# Editing a nanobody against a Methanotrichaceae molybdenum cofactor synthesis domain protein

The target, a molybdenum cofactor synthesis domain protein from Methanotrichaceae: MIIDVVVVSTSRFRRFGAAAEPKGAEDLSGRAILDRLEAAGRSFTYRLIPDGAEEVRRAILESEADVVVLCGGTGLAPGDMTIEGAEPLFDKTIPGFGEIFRQRSQEEVGTRAILTRAAAGVVGGVPVFCLPGSPSAASLGIDLILAEVDHILHHISE

The starting nanobody, numbered sequentially along its chain: QVQLQESGGGLVQAGSSLRLACAATGSISSFYAMGWYRQAPGKQRGMVAIILSGGTTFYADSVKGRFTISRDNAKNTVYLQMNSLKPEDTATYYCHAGPLRGRGYRGGGGVYWGQGTQVTVSS

Predicted starting complex, target first:
């Protein structure tokens, strides 16, 4: 199983280009995700892309990985297009991912968890997860993914 | 083994139309998405148009209203109708298919590319 970690940030992309690792892009959220994947013994790839619904769809559809994790671009600003790019591709949604994500976020931020946009779905047999871009949100998201990803992949293959 | 073969490219004048075809050796209904990408010299390969198995389409902003993607499952073929061609549309056009439908596929399989067909639009 290979997990494709796609970090979405226009500002980092403009400064660092298509970085192949978090250190080269000063990407604390990407580092938090990769450290957890390494500790869990999971194989992964990493890439940095700019914001945009087309960029997100391209990243998902070109991926050869078994799982895609998008991190960043989930906010309410007009340029935050990760969920808007990904959701139209879902042939099944996983609403419970966002629900549990917000429930866990509430313990740290209270009612501001209302603003937390996390989503998951299936794209042609590939589970796709959209995470907020902060290091704490990225860490929460990958911990939830690691807890359930094998089970999710098993059910998709049924 | 799936193979994708593009055809229909050529040299045309600005304002002309072309129709690209991408024939598959497997059933195109096996893929969740099929589409067209293009690459001009010195540029990165970029998405042009995508069609999902359910018929939903996506287009690059630069081609919206001029290009139409379609699929014909009976002929195992995906088409790109390109109208009102501009010199900026000059590129090698690549057919793309993936991911394979129906499971959490492993081993990087289920994504395929054609060899490309050249489209040249002169002013």
């Amino acid at each position: 199983m290979i997990i494709d970690v796609v970090v979405v940030s226009t500002s980092r992309f403009r400064r660092f280009g298509a970085a192949a690792e978090p250190k080269g892009a000063e990407d604390l959220s990407g580092r938090a995700i990769l450290d957890r994947l390494e500790a869990a013994g999971r194989s992964f790839t990493y890439r940095l892309i700019p914001d945009g619904a087309e960029e997100v769809r391209r990243a998902i559809l070109e991926s050869e990985a078994d799982v895609v994790v998008l991190c960043g671009g989930t906010g309410l600003a007009p340029g935050d297009m990760t969920i808007e790019g990904a959701e139209p591709l879902f042939d099944k949604t996983i609403p419970g991912f966002g629900e549990i994500f917000r429930q866990r976020s509430q313990e740290e931020v209270g009612t501001r968890a209302i603003l937390t946009r996390a989503a998951a779905g299936v794209v042609g047999g590939v589970p796709v997860f959209c995470l907020p871009g902060s290091p704490s949100a990225a860490s929460l998201g990958i911990d939830l993914i690691l807890a359930e990803v094998d089970h999710i992949l098993h059910h998709i293959s049924e | 083994q799936v193979q994708l073969q593009e055809s229909g490219g050529g040299l045309v004048q600005a304002g002309s139309s072309l129709r690209l075809a991408c024939a598959a050796t497997g059933s195109i209904s096996s893929f969740y998405a099929m589409g067209w990408y293009r690459q001009a010299p010195g540029k990165q390969r970029g998405m042009v148009a995508i069609i999902l198995s359910g018929g939903t389409t996506f287009y690059a902003d630069s081609v919206k209203g001029r290009f139409t993607i379609s699929r014909d499952n009976a002929k195992n073929t995906v088409y790109l109708q390109m109208n009102s061609l501009k010199p900026e549309d000059t590129a090698t056009y690549y057919c793309h298919a993936g991911p394979l439908r129906g499971r959490g596929y492993r081993g990087g399989g289920g994504v395929y590319w054609g060899q490309g067909t050249q489209v040249t639009v002169s002013s």

All structures and binding changes here are computational predictions, not measurements.

## Candidate 1

What does Leu100Arg, in the binder's CDR3 loop, do to binding?

Prediction: Binding is stronger, and this becomes the parent sequence. Leucine only grazes target Gly124, and arginine does the same, so the contacts do not explain the gain.

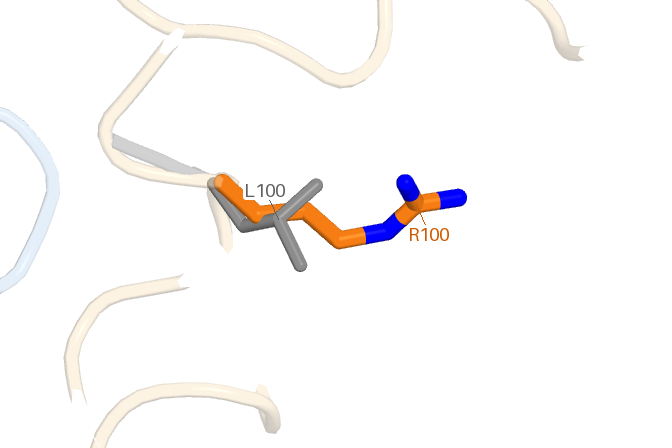
Leu100Arg, with no target residue near enough to draw; close-ups show old side chains in gray, new ones in orange and target residues in blue. Throughout, dashed lines are the polar contacts of just the one model drawn; the text goes by what most predictions agree on, which may be fewer bonds.

## Candidate 2

How does the neighboring CDR3 edit Pro99Thr fare?

Prediction: The edit weakens predicted binding and is dropped. Proline rests against target Gly124 and Val126, whereas threonine just brushes Gly124. Binder Ala33 also loses target Leu61. Binder Arg100 and Arg101 gain salt bridges to target Asp91 and Asp66, respectively, but these apparently do not repay the lost packing.

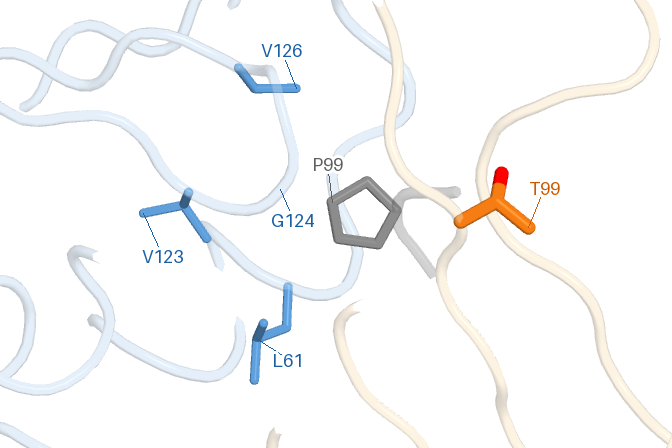
Pro99Thr beside target Leu61, Val123, Gly124 and Val126.

## Candidate 3

What follows from shortening a CDR3 side chain with Arg100Ser?

Prediction: Stronger binding is predicted, so Ser100 enters the parent sequence. Arginine's faint touch on target Gly124 gives way to no lasting contact, and binder Tyr32 loses target Leu61. Neither change accounts for the improvement.

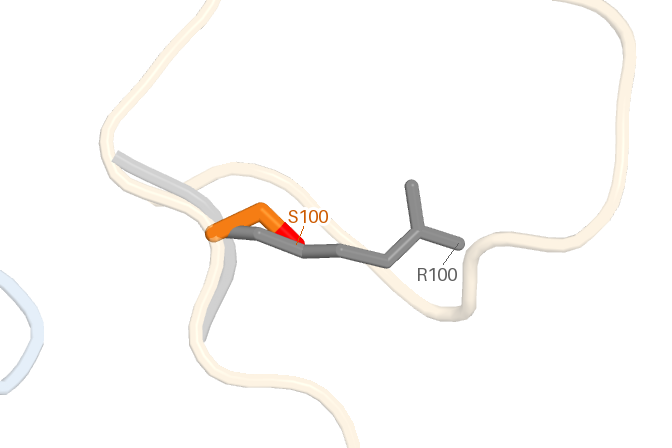
Arg100Ser, with no target residue within drawing range.

## Candidate 4

What happens when Pro99Glu puts an acid in CDR3?

Prediction: Binding is much weaker, and proline stays. Glutamate gives up the fit against target Gly124 and Val126, only skimming Gly124, although binder Arg101 gains a backbone hydrogen bond to that glycine. A charged, flexible side chain is probably a poor substitute for a rigid ring on this nonpolar patch.

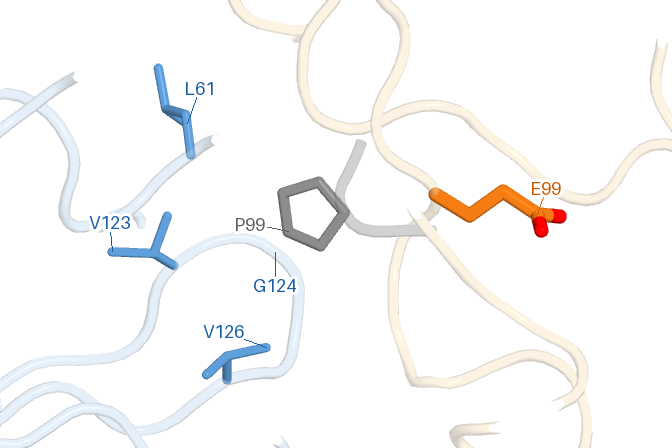
Pro99Glu near target Leu61, Val123, Gly124 and Val126.

## Candidate 5

How do Tyr32Leu in CDR1, Ile50Asn in CDR2 and Gly109Ala in CDR3 act together?

Prediction: Together they make predicted binding much weaker and are discarded. In the parent sequence, Tyr32 hydrogen-bonds to the backbone of target Leu89 and lies against Asp91, Val123 and Gly124. Binder Ile50 covers target Leu61, while Gly109 has no lasting contact. The candidate cannot be placed reliably on the target, and no single edit can be blamed.

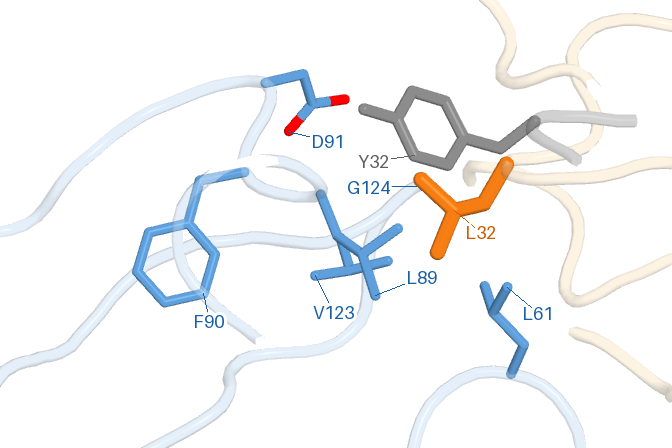
Tyr32Leu, laid onto the earlier pose, with target Leu61, Leu89, Phe90, Asp91, Val123 and Gly124.

## Candidate 6

What does a small polar residue do in CDR3, with Pro99Ser?

Prediction: Predicted binding falls far below that of the parent sequence, which is kept. Serine loses target Val126 and hardly reaches Gly124. Target Leu61 also loses its contact with binder Ala33 and its hydrogen bond from His96. In this loop context, proline may both cover the surface and hold CDR3 in shape.

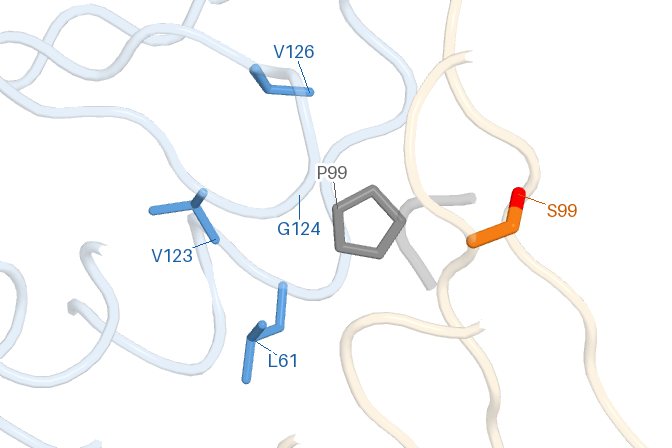
Pro99Ser alongside target Leu61, Val123, Gly124 and Val126.

## Candidate 7

What is the effect of Tyr32Met alone in CDR1?

Prediction: Much weaker binding results, so tyrosine remains. No dependable binding arrangement emerges. Methionine has neither a hydroxyl to offer the backbone of target Leu89 nor a flat ring to lay against Asp91, Val123 and Gly124, and either loss could matter.

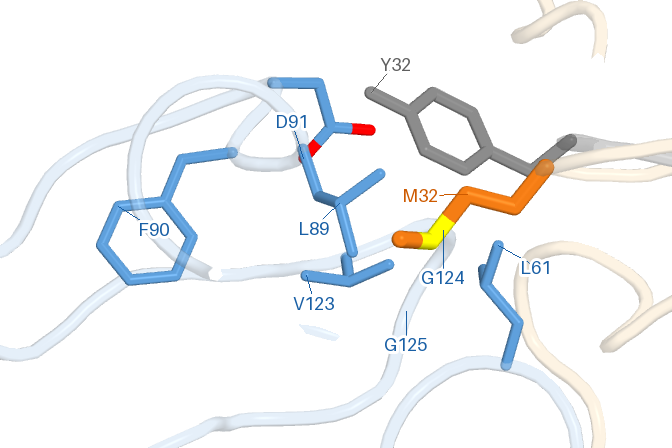
Tyr32Met, overlaid on the earlier pose, among target Leu61, Leu89, Phe90, Asp91, Val123, Gly124 and Gly125.

## Candidate 8

How does binding respond to Val111Lys, late in CDR3?

Prediction: It is much weaker, and the edit is set aside. Valine sits against target Glu64. Lysine forms no salt bridge there, instead hydrogen-bonding to the backbone of target Ser63. The binder shifts: its Tyr32 gains contact with target Leu61, but Ala33 and His96 lose theirs. Valine's compact shape probably helps seat the binder.

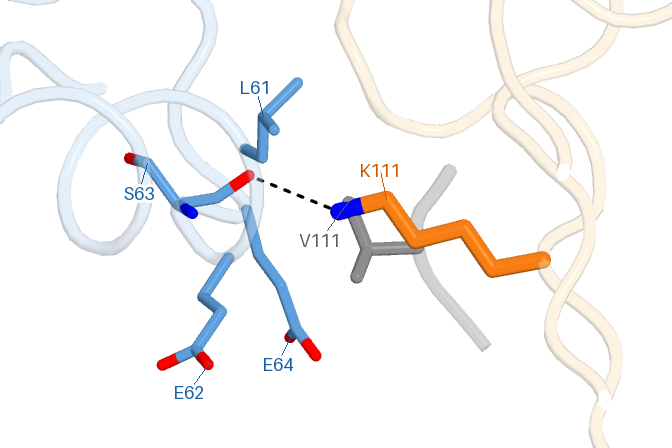
Val111Lys next to target Leu61, Glu62, Ser63 and Glu64.

## Candidate 9

What comes of combining Phe58Met in CDR2 with Gly108Asp and Val111Ala in CDR3?

Prediction: Binding is essentially unchanged, and the parent sequence stands. Methionine keeps phenylalanine's contacts with target Arg57, Pro88 and Leu89. Asp108 loses glycine's slight touch on target Glu64, and Ala111 only grazes Glu62 and Glu64. Binder Met47 gains target Arg57, while Trp113 loses target Glu62. Gains and losses may cancel.

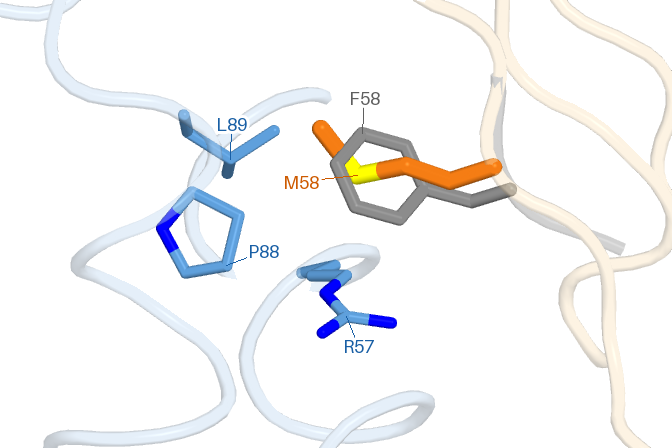
Phe58Met with target Arg57, Pro88 and Leu89.

## Candidate 10

How does the CDR2 edit Phe58Asp compare with the parent sequence?

Prediction: Binding is far weaker, so the edit is not kept. The contacts with target Arg57, Pro88 and Leu89 disappear, and the binder adopts a different pose in which aspartate pairs with target Arg14. The original site likely needs a nonpolar side chain, despite its arginine.

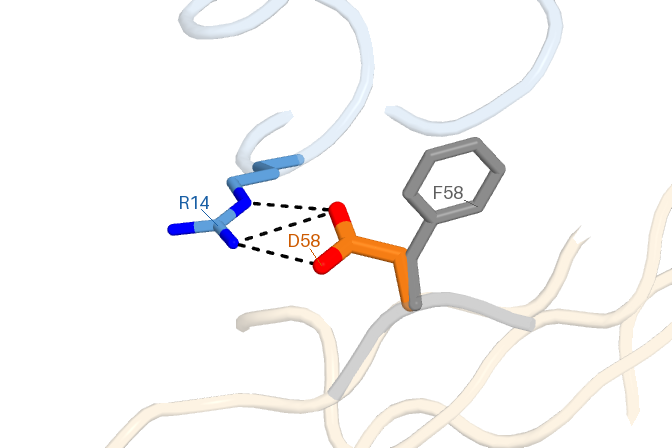
Phe58Asp with target Arg14, the old binder laid onto the new pose.

## Candidate 11

What does Tyr32Arg do in CDR1?

Prediction: Predicted binding weakens sharply, and Tyr32 is retained. Arginine could in principle pair with target Asp91, yet the binder finds no convincing placement. Tyrosine's ring and its hydrogen bond to target Leu89 seem hard to replace with either a charged or a nonpolar chain.

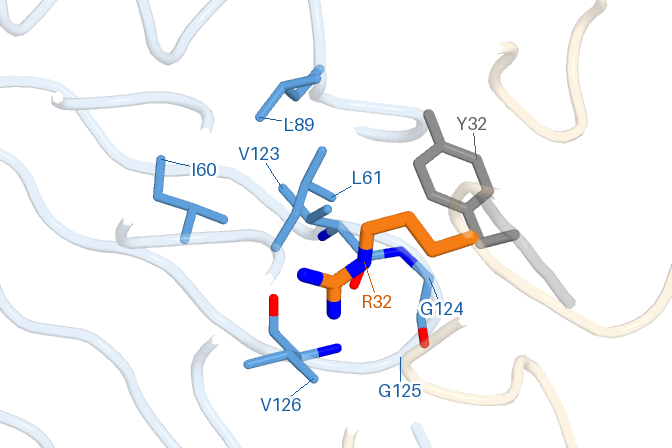
Tyr32Arg, superimposed on the earlier pose, near target Ile60, Leu61, Leu89, Val123, Gly124, Gly125 and Val126.

## Candidate 12

Where does the CDR2 edit Phe58Leu leave binding?

Prediction: Binding is stronger, and Leu58 joins the parent sequence. Leucine holds target Arg57 and Pro88 but releases Leu89. In the binder's framework, Met47 gains target Arg57 and Ala60 gains Glu54, though Trp113 loses Glu62. A smaller nonpolar residue may let the framework settle closer to this target helix.

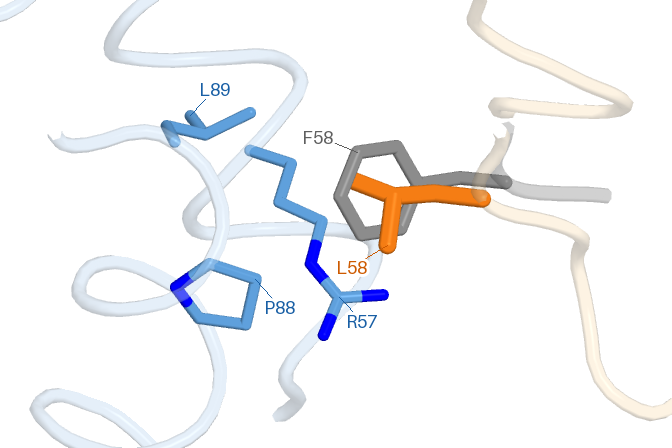
Phe58Leu beside target Arg57, Pro88 and Leu89.

## Candidate 13

What happens with Leu58Asn in CDR2 plus His96Gln and Tyr105Ile in CDR3?

Prediction: The combination is predicted to bind much more weakly and is dropped. The binder moves to another pose. Position 58 trades target Arg57 and Pro88 for a slight touch on Arg14. Position 96 leaves target Leu61 and hydrogen-bonds to the backbones of Phe16 and Ala18. Position 105 leaves target Leu153, His154 and Ser157, merely brushing Phe44 and Thr45. The edits' separate effects are unknown.

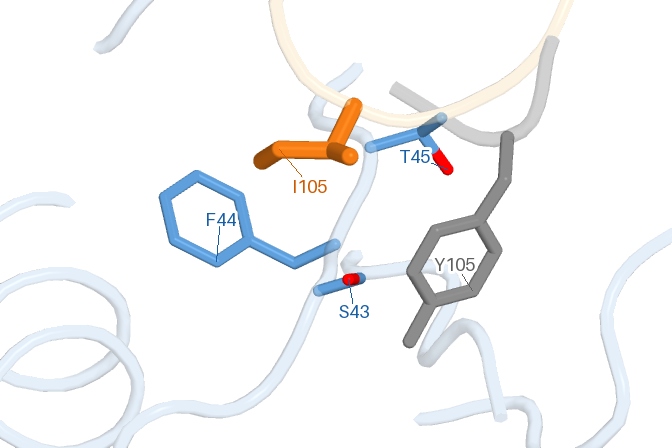
Tyr105Ile with target Ser43, Phe44 and Thr45, the old binder placed onto the new pose.

## Candidate 14

How does CDR3 respond to Gly98Phe, Pro99Thr and Ser100Arg together?

Prediction: Predicted binding grows stronger, and all three edits enter the parent sequence. Glycine scarcely reaches target Leu61, but phenylalanine covers Leu61, Val123 and Val126. Thr99 again loses proline's packing, while Arg100, unlike serine, makes a salt bridge to target Asp91. Binder Arg101 adds hydrogen bonds to the backbones of target Ser63, Ala65 and Gly124. The ring may take over proline's role against Val126, though the gain belongs to the whole set.

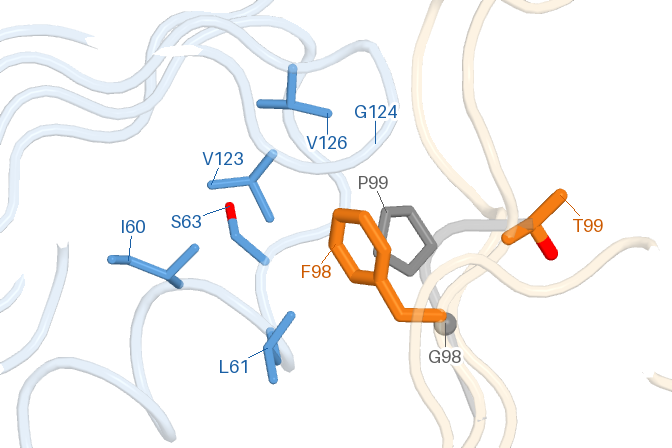
Gly98Phe and Pro99Thr with target Ile60, Leu61, Ser63, Val123, Gly124 and Val126.

## Candidate 15

What changes when Phe98Leu swaps that CDR3 ring for a branched chain?

Prediction: Binding is weaker, so phenylalanine stays. Leucine only skims target Leu61 and Val123 and misses Val126, and binder Ala33 loses target Leu61. This single edit suggests that the patch needs the ring's reach as well as its nonpolar character.

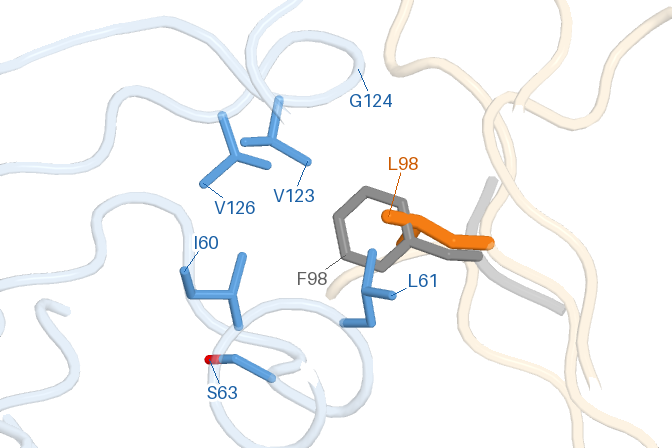
Phe98Leu among target Ile60, Leu61, Ser63, Val123, Gly124 and Val126.

## Candidate 16

How does Arg106Ile, further along CDR3, affect binding?

Prediction: The candidate is expected to bind more weakly, and arginine is kept. Arg106 hydrogen-bonds to the backbone of target Leu153, whereas isoleucine makes no lasting contact. A long hydrogen-bond donor probably suits this spot better than a short nonpolar side chain.

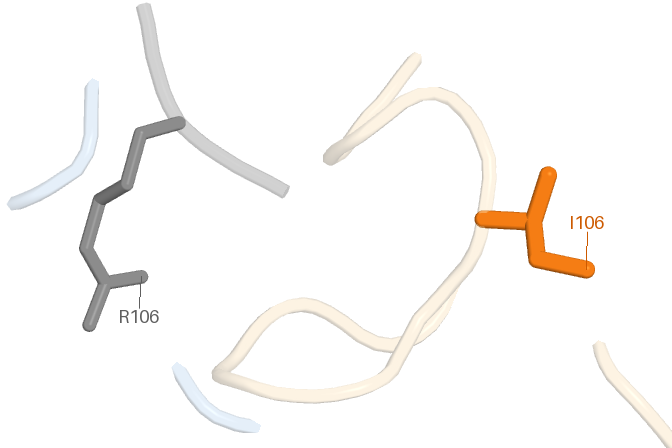
Arg106Ile, the old binder laid onto the new pose, with no target residue close enough to draw.

## Candidate 17

What does the CDR3 edit Val111Ala do on its own?

Prediction: Much weaker binding is predicted, and valine remains. Valine rests against target Glu62 and Glu64, while alanine only grazes the stretch from Leu61 to Glu64. Binder Ala33 loses target Leu61, and Met47 and Leu58 lose target Arg57, suggesting a looser fit overall. Candidate 9 tolerates this edit, but with companion edits and a different parent sequence.

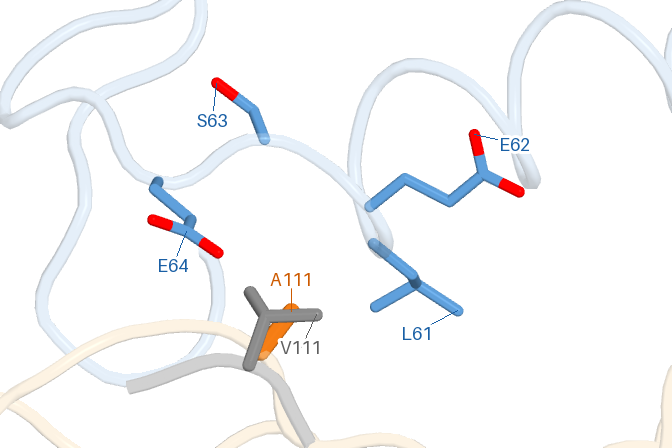
Val111Ala beside target Leu61, Glu62, Ser63 and Glu64.

## The final design

Candidate 14 is the best overall, with much stronger predicted binding than the start and a confidently modelled interface. Its net edits are Phe58Leu, Gly98Phe, Pro99Thr and Leu100Arg.

Final sequence: QVQLQESGGGLVQAGSSLRLACAATGSISSFYAMGWYRQAPGKQRGMVAIILSGGTTLYADSVKGRFTISRDNAKNTVYLQMNSLKPEDTATYYCHAFTRRGRGYRGGGGVYWGQGTQVTVSS

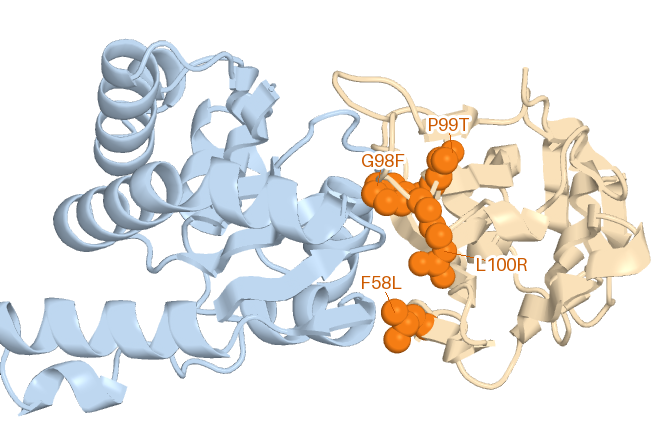
The final complex, with the target pale blue, the binder pale orange and side chains that differ from the start as orange spheres.

## What this target wants

The predictions favor nonpolar cover over target Leu61, Val123 and Val126. Binder Phe98 spans this patch better than leucine does, and Ala33, Ile50 and His96 also meet target Leu61. Without the ring at binder position 98, proline is preferred at 99.

They also favor binder Tyr32, with its ring and hydrogen bond, and a nonpolar residue at 58, best of all leucine, against target Arg57 and Pro88. Valine suits binder position 111, where lysine and alanine each fare badly as single edits.

Around this core, binder Arg101 and Arg106 hydrogen-bond to the target's backbone. Arg100 pairs with target Asp91, though serine is preferred there in the earlier loop.

The predictions argue against replacing Tyr32, shrinking Phe98, or adding charge at binder positions 58, 99 or 111. A nearby opposite charge on the target is a poor reason to give up a well-fitted side chain.